# A minibinder for a Perkinsus glutaredoxin domain

The target is a glutaredoxin domain-containing protein from Perkinsus.

Target sequence: MSLFPSDTDDEMKALKGASLDEVITARDCVIFSTPACGWCIKAKRFLTEDLMVRCNFYSLHDSPLLARDLINKTGMRTVPNIYIKGRHVGGYDELQKIYRKCRSGDPVDTDQPICDFMARGHDAVLKASE

Starting binder: DLEKEINPFQHIPIDFQENPEEYLEKYDKRADDFLKKNGLYEEYLKYLKEKGKGKSEDELYDLKAEFIADVIEKILAAQ

The predicted pose of the binder on its target:
Amino acid sequence: MSLFPSDTDDEMKALKGASLDEVITARDCVIFSTPACGWCIKAKRFLTEDLMVRCNFYSLHDSPLLARDLINKTGMRTVPNIYIKGRHVGGYDELQKIYRKCRSGDPVDTDQPICDFMARGHDAVLKASE
Amino acid sequence: DLEKEINPFQHIPIDFQENPEEYLEKYDKRADDFLKKNGLYEEYLKYLKEKGKGKSEDELYDLKAEFIADVIEKILAAQ
Repeated sequence: MSLFPSDTDDEMKALKGASLDEVITARDCVIFSTPACGWCIKAKRFLTEDLMVRCNFYSLHDSPLLARDLINKTGMRTVPNIYIKGRHVGGYDELQKIYRKCRSGDPVDTDQPICDFMARGHDAVLKASE
Repeated sequence: DLEKEINPFQHIPIDFQENPEEYLEKYDKRADDFLKKNGLYEEYLKYLKEKGKGKSEDELYDLKAEFIADVIEKILAAQ
């Protein structure tokens, strides 16, 4: 049985050994995580369960060289560390701030692809119920 | 200071990879202390008994982290 929400799929096995950029672009959403990261799990639930979108849940514990590259690329030494549509979101607080602006109709223009992604699951569910 | 108490749970450093067992032991102690201080340790034990059946050790660490995050979210919402 897989120990992490994102670690049982052939897709995640195909990402073993991938560069940081390949992991970031493999799917429209990746949550970089570690074991015992409660807010990583909250981010996953928010995106995949509440908003019904798909995100890779990538554990840095198994990829220390990639973790180094992530720190160098983002300047962040902590998880959760989130990318959506190839754009660096940041951690849980940053994700929530962007989402609130998307919902209020006042997103920063460069965040529009993130807003569109976060709306994707609800739109798909509504369309299927027609 | 609530922020200092909560912050280590909200932001997990990724530079512990040289000794992950030591990190998880420190996390576990910090987590237990937090739950006891807030009168939630018995609720956590009930949660663990219910949700933790058949879980591996790694999965149990994640359940604990998830429980703490949910508790902290409720505390913050009550502010």

All structures and outcomes here are computed predictions about the binding interface, not measurements.

## The target's Ile71 patch and Arg45

Round 1 edits the binder's phenylalanine 9 to methionine and isoleucine 14 to threonine. Phe9 grazes the target's Trp39, while Ile14 nestles among its Leu60, Ala67, Ile71, Arg77, Thr78 and Val79, with a backbone hydrogen bond to Arg77. The variant is predicted to perform worse than the starting design, which remains the current lead. The binder shifts, and Met9 makes a backbone hydrogen bond to the target's Thr34. Thr14 only skims the target, probably being too small and polar for this hydrophobic patch.

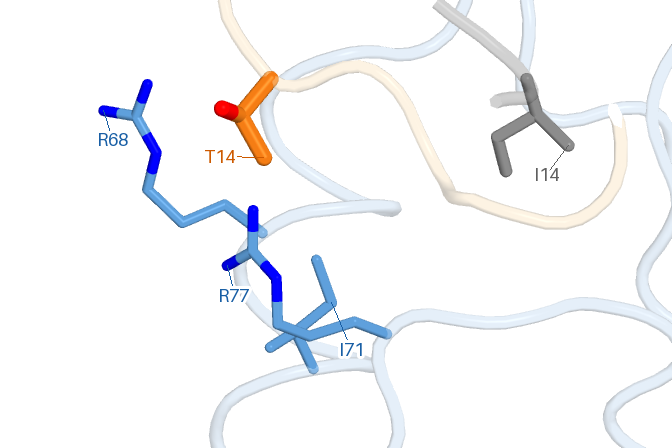
Isoleucine 14 to threonine near the target's Arg68, Ile71 and Arg77, with the old binder overlaid on the new pose (old side chain gray, new orange, target blue). The close-ups each come from a single predicted structure, whose polar contacts are dashed; the discussion ignores those that don't recur across predictions.

Round 2 changes glutamate 59 to proline and glutamate 66 to aspartate. Glu59 brushes the target's Ser2, and Glu66 lies against its Ile41 and forms a salt bridge with Arg45. The target is expected to be bound far worse than by the current lead. No reliable pose emerges. Proline may disrupt the helix, or aspartate may fall short of the arginine.

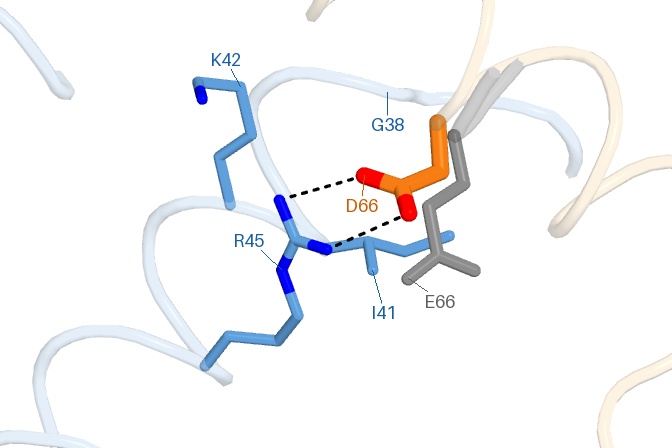
Glutamate 66 to aspartate beside the target's Ile41, Lys42 and Arg45.

## Around the target's Ala36 and Trp39

Round 3 changes histidine 11 to tyrosine, tyrosine 27 to phenylalanine and alanine 65 to glycine. His11, in a loop, touches the target's Thr78, and the other two rest on its Ala36. Together the edits tighten predicted binding, and the variant becomes the current lead. Tyr11 and Phe27 keep those partners, while Gly65 makes only light contact. The binder's Glu73 gains a hydrogen bond to the target's Trp39, though Asp70 loses its bridge to the target's Arg45. Less bulk near Ala36 may let the helices settle closer, but no edit is tested alone.

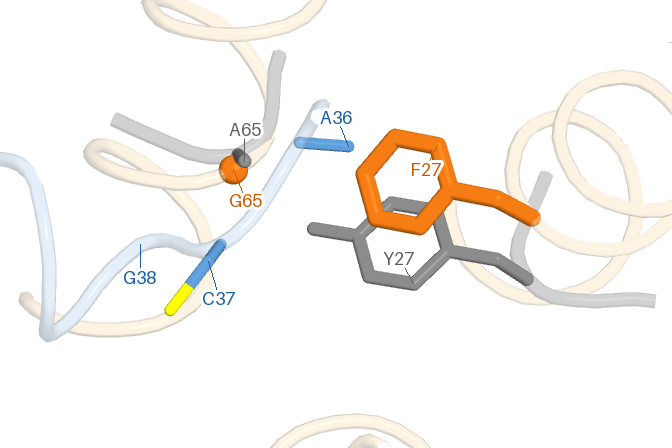
Alanine 65 to glycine and tyrosine 27 to phenylalanine by the target's Ala36, Cys37 and Gly38.

Round 4 changes glutamine 10 to lysine, glutamine 17 to isoleucine and glutamate 18 to leucine. Only Gln10 has a steady partner, the target's Trp39. The modelled interaction suffers. Lys10 adds a salt bridge to the target's Asp93, Ile17 meets its Thr34, Leu60 and His61, and Leu18 grazes Pro64. These gains leave the result unexplained, although the binder's Glu3 now sits near the like-charged Asp93.

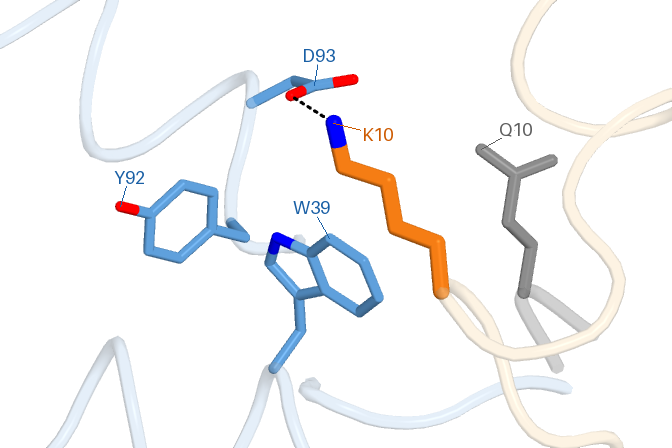
Glutamine 10 to lysine near the target's Trp39, Tyr92 and Asp93.

Round 5 changes phenylalanine 9 to leucine, proline 13 to isoleucine and aspartate 62 to glutamate. Phe9 and Pro13 lightly touch the target's Trp39 and Arg77, respectively. Asp62 contacts its Ile41 and hydrogen-bonds to the Ala36 backbone. The variant is predicted to be much the weaker binder. Leu9 loses contact, Ile13 adds little, and Glu62 keeps Ile41 but not the hydrogen bond, which may require aspartate's shorter reach.

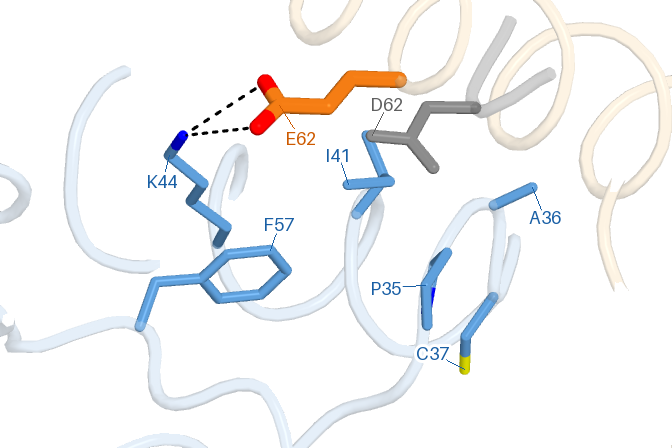
Aspartate 62 to glutamate near the target's Ala36, Cys37 and Ile41.

Round 6 changes proline 13 to aspartate, aspartate 62 to phenylalanine and isoleucine 72 to valine. Pro13 skims the target's Arg77, Asp62 bonds to its Ala36, and Ile72 leans on Trp39. Computed performance falls far below the current lead's. Val72 keeps its partner, Asp13 has none, and Phe62 lies against the target's Phe4, Pro5 and Ile41. The pose moves, costing Ile14 its backbone bond. Hydrophobic bulk appears a poor substitute for Asp62's hydrogen bond.

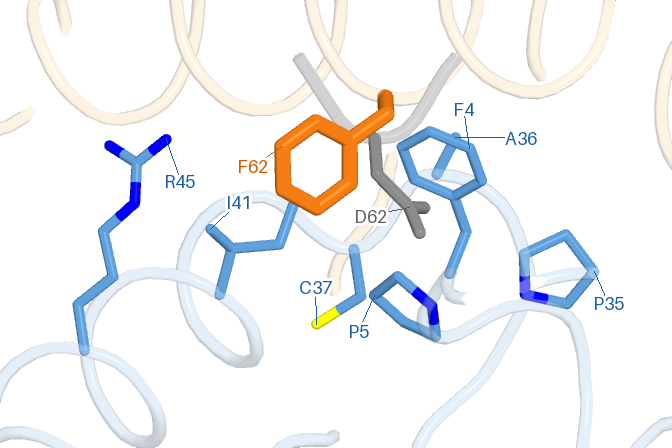
Aspartate 62 to phenylalanine among the target's Phe4, Pro5, Ala36 and Ile41.

Round 7 changes phenylalanine 27 to tyrosine, glycine 65 to glutamate and glutamate 73 to lysine. The first two sit by the target's Ala36, while Glu73 bonds to its Trp39 and pairs with Lys42. Much poorer binding is predicted, and the placement is uncertain. Lys73 would face another positive charge, and Glu65 may not fit where glycine does.

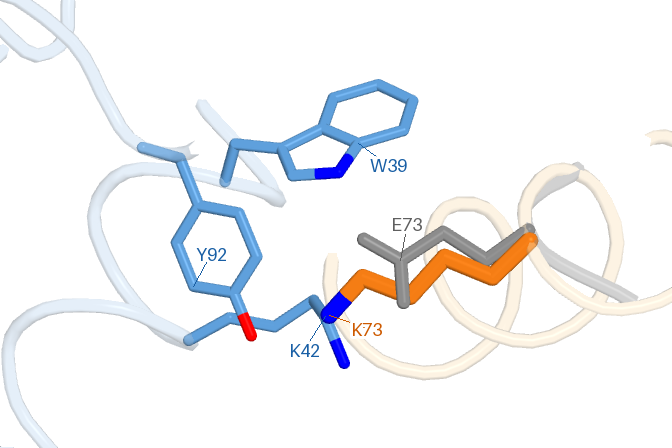
Glutamate 73 to lysine, overlaid on the earlier pose, near the target's Trp39 and Lys42.

## The target's Leu60 and Val79 surface

Round 8 changes phenylalanine 16 to tyrosine, glutamate 66 to glutamine and aspartate 70 to serine. Phe16 covers the target's Leu60, Pro64 and Ala67, while the two acids pair with its Arg45 and Lys42, respectively. The edits greatly loosen predicted binding, leaving no dependable pose. Removing two negative charges opposite a basic helix is a plausible cause.

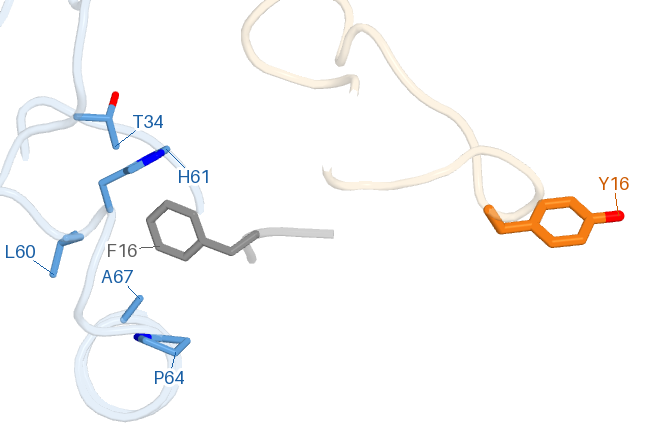
Phenylalanine 16 to tyrosine, overlaid on the earlier pose, near the target's Leu60, Pro64 and Ala67.

Round 9 changes isoleucine 12 to glutamine, phenylalanine 27 to leucine and tyrosine 61 to asparagine. Ile12 touches the target's Cys37 and Val79, and both rings meet its Ala36. The computed interaction suffers badly. The binder finds no settled position, perhaps because the lost rings support its own fold as well as the interface.

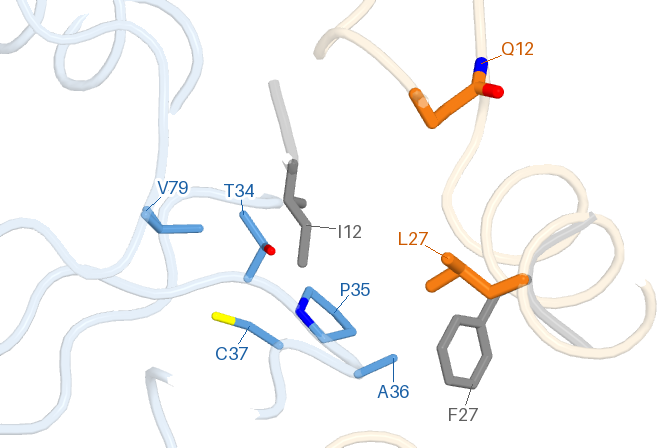
Isoleucine 12 to glutamine and phenylalanine 27 to leucine, overlaid on the earlier pose, by the target's Ala36, Cys37 and Val79.

Round 10 changes phenylalanine 16 to asparagine, leucine 24 to tyrosine and glutamate 73 to phenylalanine. Phe16 lies on the target's Leu60 patch, Leu24 brushes its Pro35 and Ala36, and Glu73 engages Trp39 and Lys42. This is expected to be a far weaker binder, with no trustworthy pose. Phe73 can supply neither of glutamate's polar links, which may contribute.

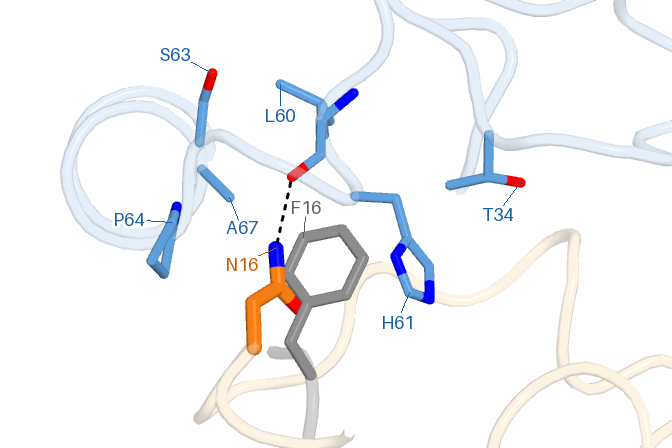
Phenylalanine 16 to asparagine near the target's Leu60, Pro64 and Ala67.

Round 11 changes isoleucine 14 to arginine, tyrosine 23 to methionine and aspartate 62 to glutamate. Ile14 fills the target's Ile71 patch, Tyr23 grazes its Pro35, and Asp62 bonds to Ala36. The variant performs far worse in prediction, and its docking is unresolved. Arg14 would bring charge into a hydrophobic site beside the target's Arg77, and Glu62 is again suspect.

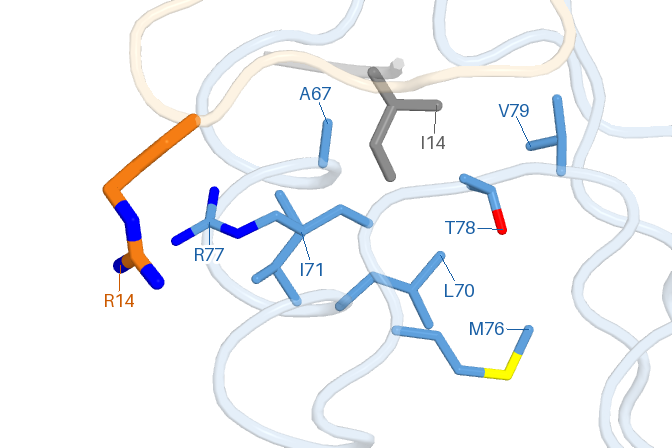
Isoleucine 14 to arginine, overlaid on the earlier pose, among the target's Ile71, Arg77 and Val79.

Round 12 changes proline 13 to tyrosine, isoleucine 14 to tryptophan and phenylalanine 16 to threonine. Pro13 skims the target's Arg77, and the other two share its surface around Leu60. The target is predicted to be held far less well. Tyr13 and Thr16 make no lasting contact, and Trp14 retains only the target's Ile71, suggesting that shape matters here as well as hydrophobicity.

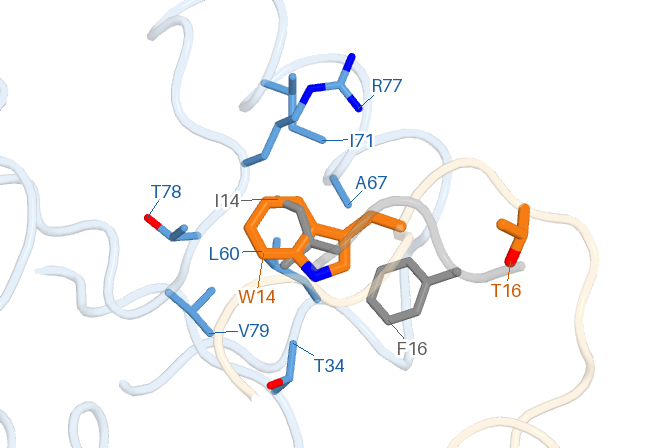
Isoleucine 14 to tryptophan and phenylalanine 16 to threonine near the target's Leu60, Ile71 and Val79.

Round 13 changes proline 20 to asparagine, aspartate 62 to leucine and alanine 69 to isoleucine. Pro20 touches the target's His61, Asp62 bonds to its Ala36, and Ala69 sits against Gly38 and Trp39. The edits sharply weaken modelled binding, and no convincing complex forms. Leu62 cannot make the side-chain hydrogen bond, and Ile69 may crowd the target's backbone.

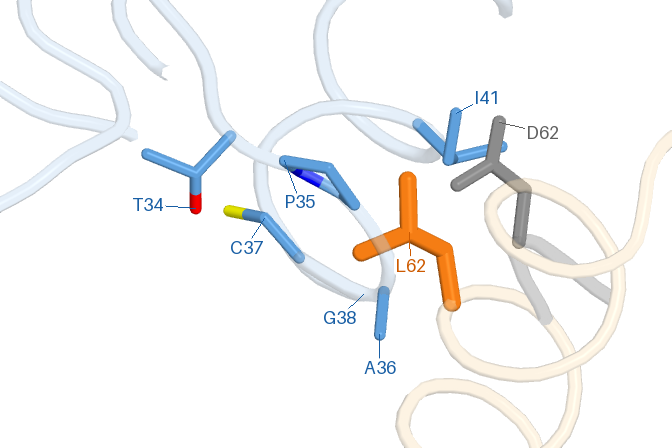
Aspartate 62 to leucine, overlaid on the earlier pose, by the target's Ala36 and Ile41.

Round 14 changes isoleucine 12 to leucine and phenylalanine 16 to glutamate. Ile12 contacts the target's Cys37 and Val79, and Phe16 its Leu60, Pro64 and Ala67. The predicted interaction suffers. Glu16 forms a salt bridge with the target's Arg77, which Leu12 merely brushes. Ile14 leaves the target's Val79 and Ile72 leaves its Trp39, so the new bridge may not repay the packing lost in this variant.

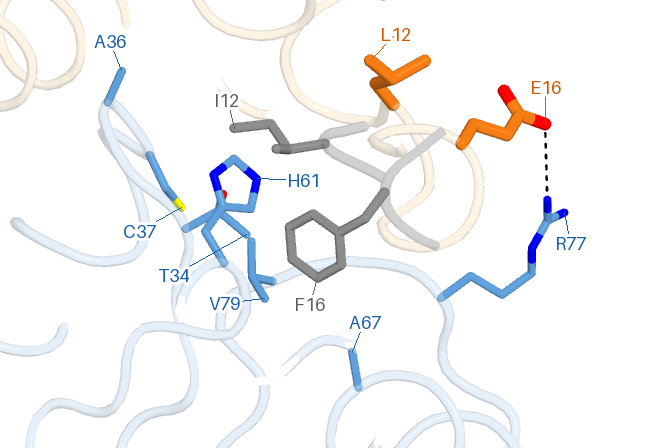
Isoleucine 12 to leucine and phenylalanine 16 to glutamate near the target's Cys37, Arg77 and Val79.

## The target's Lys42 and Arg45 helix

Round 15 changes glutamate 66 to serine, alanine 69 to glutamate and glutamate 73 to tyrosine. The glutamates pair with the target's Arg45 and Lys42, and Ala69 lies against its Gly38 and Trp39. The variant is computed to be much the weaker binder, with no clear pose. Both bridging acids are gone, and the new one probably has little room.

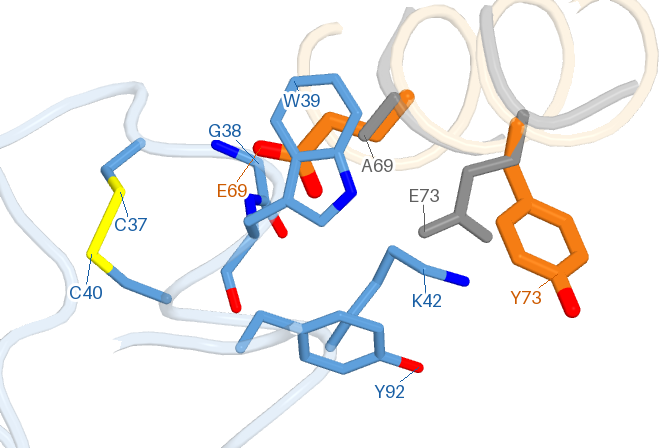
Alanine 69 to glutamate and glutamate 73 to tyrosine, overlaid on the earlier pose, by the target's Gly38, Trp39 and Lys42.

Round 16 changes leucine 63 to histidine and glutamate 66 to arginine. Leu63 has no steady partner, whereas Glu66 meets the target's Ile41 and Arg45. Predicted performance is far worse than the current lead's. The pose is uncertain, but repulsion between Arg66 and the target's Arg45 is a likely factor.

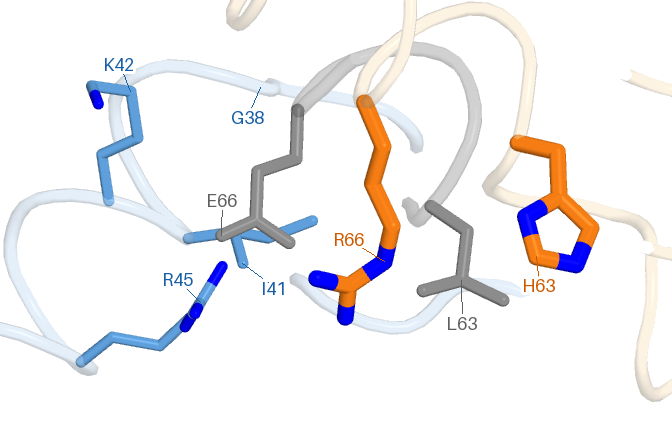
Glutamate 66 to arginine and leucine 63 to histidine near the target's Ile41, Lys42 and Arg45.

## The target's His61 and Trp39 flanks

Round 17 changes phenylalanine 16 to tyrosine, aspartate 62 to glutamate and isoleucine 72 to leucine. The original residues contact the target's Leu60 patch, Ala36 and Trp39, respectively. Binding is expected to be far poorer, and no firm placement results. Although each edit is conservative, Glu62 recurs, again suggesting that length matters there.

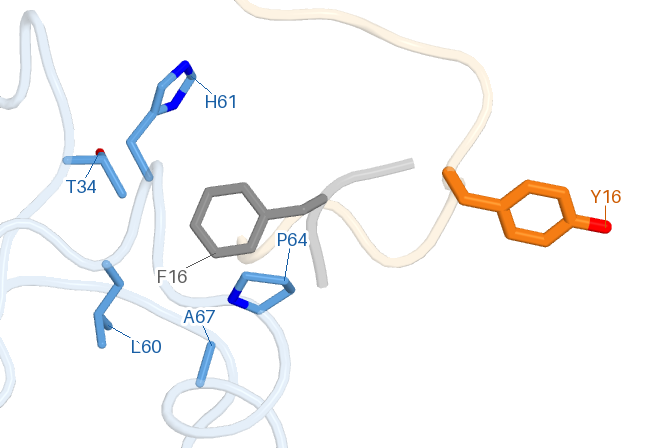
Phenylalanine 16 to tyrosine, overlaid on the earlier pose, near the target's Leu60, His61 and Pro64.

Round 18 changes glutamine 10 to lysine and proline 20 to lysine. Gln10 rests on the target's Trp39 and Pro20 on its His61. The edits tighten predicted binding, and this variant becomes the current lead. Lys10 keeps Trp39 and bridges to the target's Asp93, while Lys20 spans its Pro35 and His61. The binder's Tyr23 gains a hydrogen bond to the Pro35 backbone. Lysine's long chain suits packing beside rings, but the same bridge appears in round 4, so accompanying edits evidently matter.

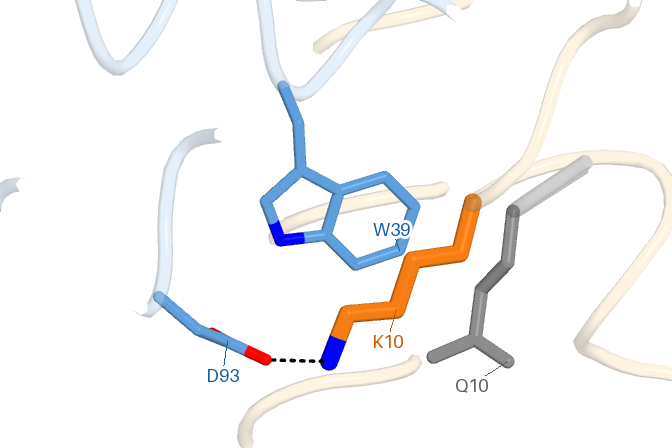
Glutamine 10 to lysine beside the target's Trp39 and Asp93.

Round 19 changes phenylalanine 16 to glutamate, glutamate 18 to leucine and isoleucine 72 to valine. In the current lead, Phe16 no longer has a steady partner, Glu18 grazes the target's His61, and Ile72 touches its Trp39. The modelled interaction benefits, and the edits are kept. Val72 stays on Trp39, while Glu16 and Leu18 make no lasting contact. Phe9 settles onto the target's Trp39 and Gln17 hydrogen-bonds to its Thr34, as Ile12 lets go of Cys37 and Val79. The gain seems indirect, and unlike in round 14, replacing Phe16 sacrifices no packing of its own.

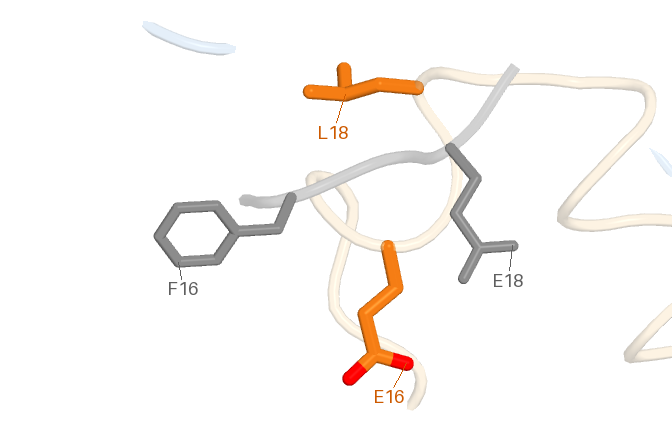
Phenylalanine 16 to glutamate and glutamate 18 to leucine, with the old binder overlaid on the new pose and no target residue close enough to draw.

## What the target asks of a binder

The best design carries the edits of rounds 3, 18 and 19. It is predicted to bind far better than the starting design, with a confidently modelled interface.

Final binder: DLEKEINPFKYIPIDEQLNKEEYLEKFDKRADDFLKKNGLYEEYLKYLKEKGKGKSEDELYDLKGEFIADVVEKILAAQ

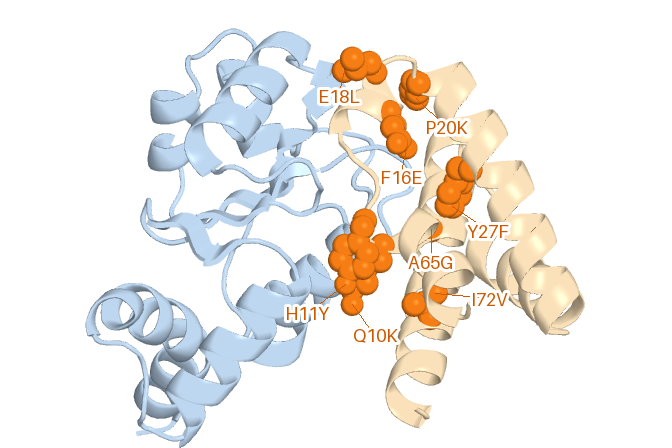
The final complex, with the target pale blue, the binder pale orange and the changed side chains as orange spheres.

The predictions favor isoleucine at binder position 14, filling the target's patch of Leu60, Ile71 and Val79 while its backbone bonds to Arg77. They favor aspartate at 62, which in the final design hydrogen-bonds to the target's Ala36 backbone and Ser6. Glu66, Asp70 and Glu73 complement the target's Arg45 and Lys42.

The target's Trp39 is surrounded by the binder's Phe9, Lys10, Ala69, Val72 and Glu73, with Lys10 also reaching the target's Asp93. Gln17, Lys20 and Phe27 cover the target's Thr34 to Ala36, the first two also meeting His61.

The predictions disfavor polar or oversized residues at 14, longer or nonpolar ones at 62, bulk at 65 and 69, and replacing the glutamates at 66 or 73. Because edits always come in groups, these preferences are inferences, and the same edit can appear in both a stronger and a weaker predicted binder.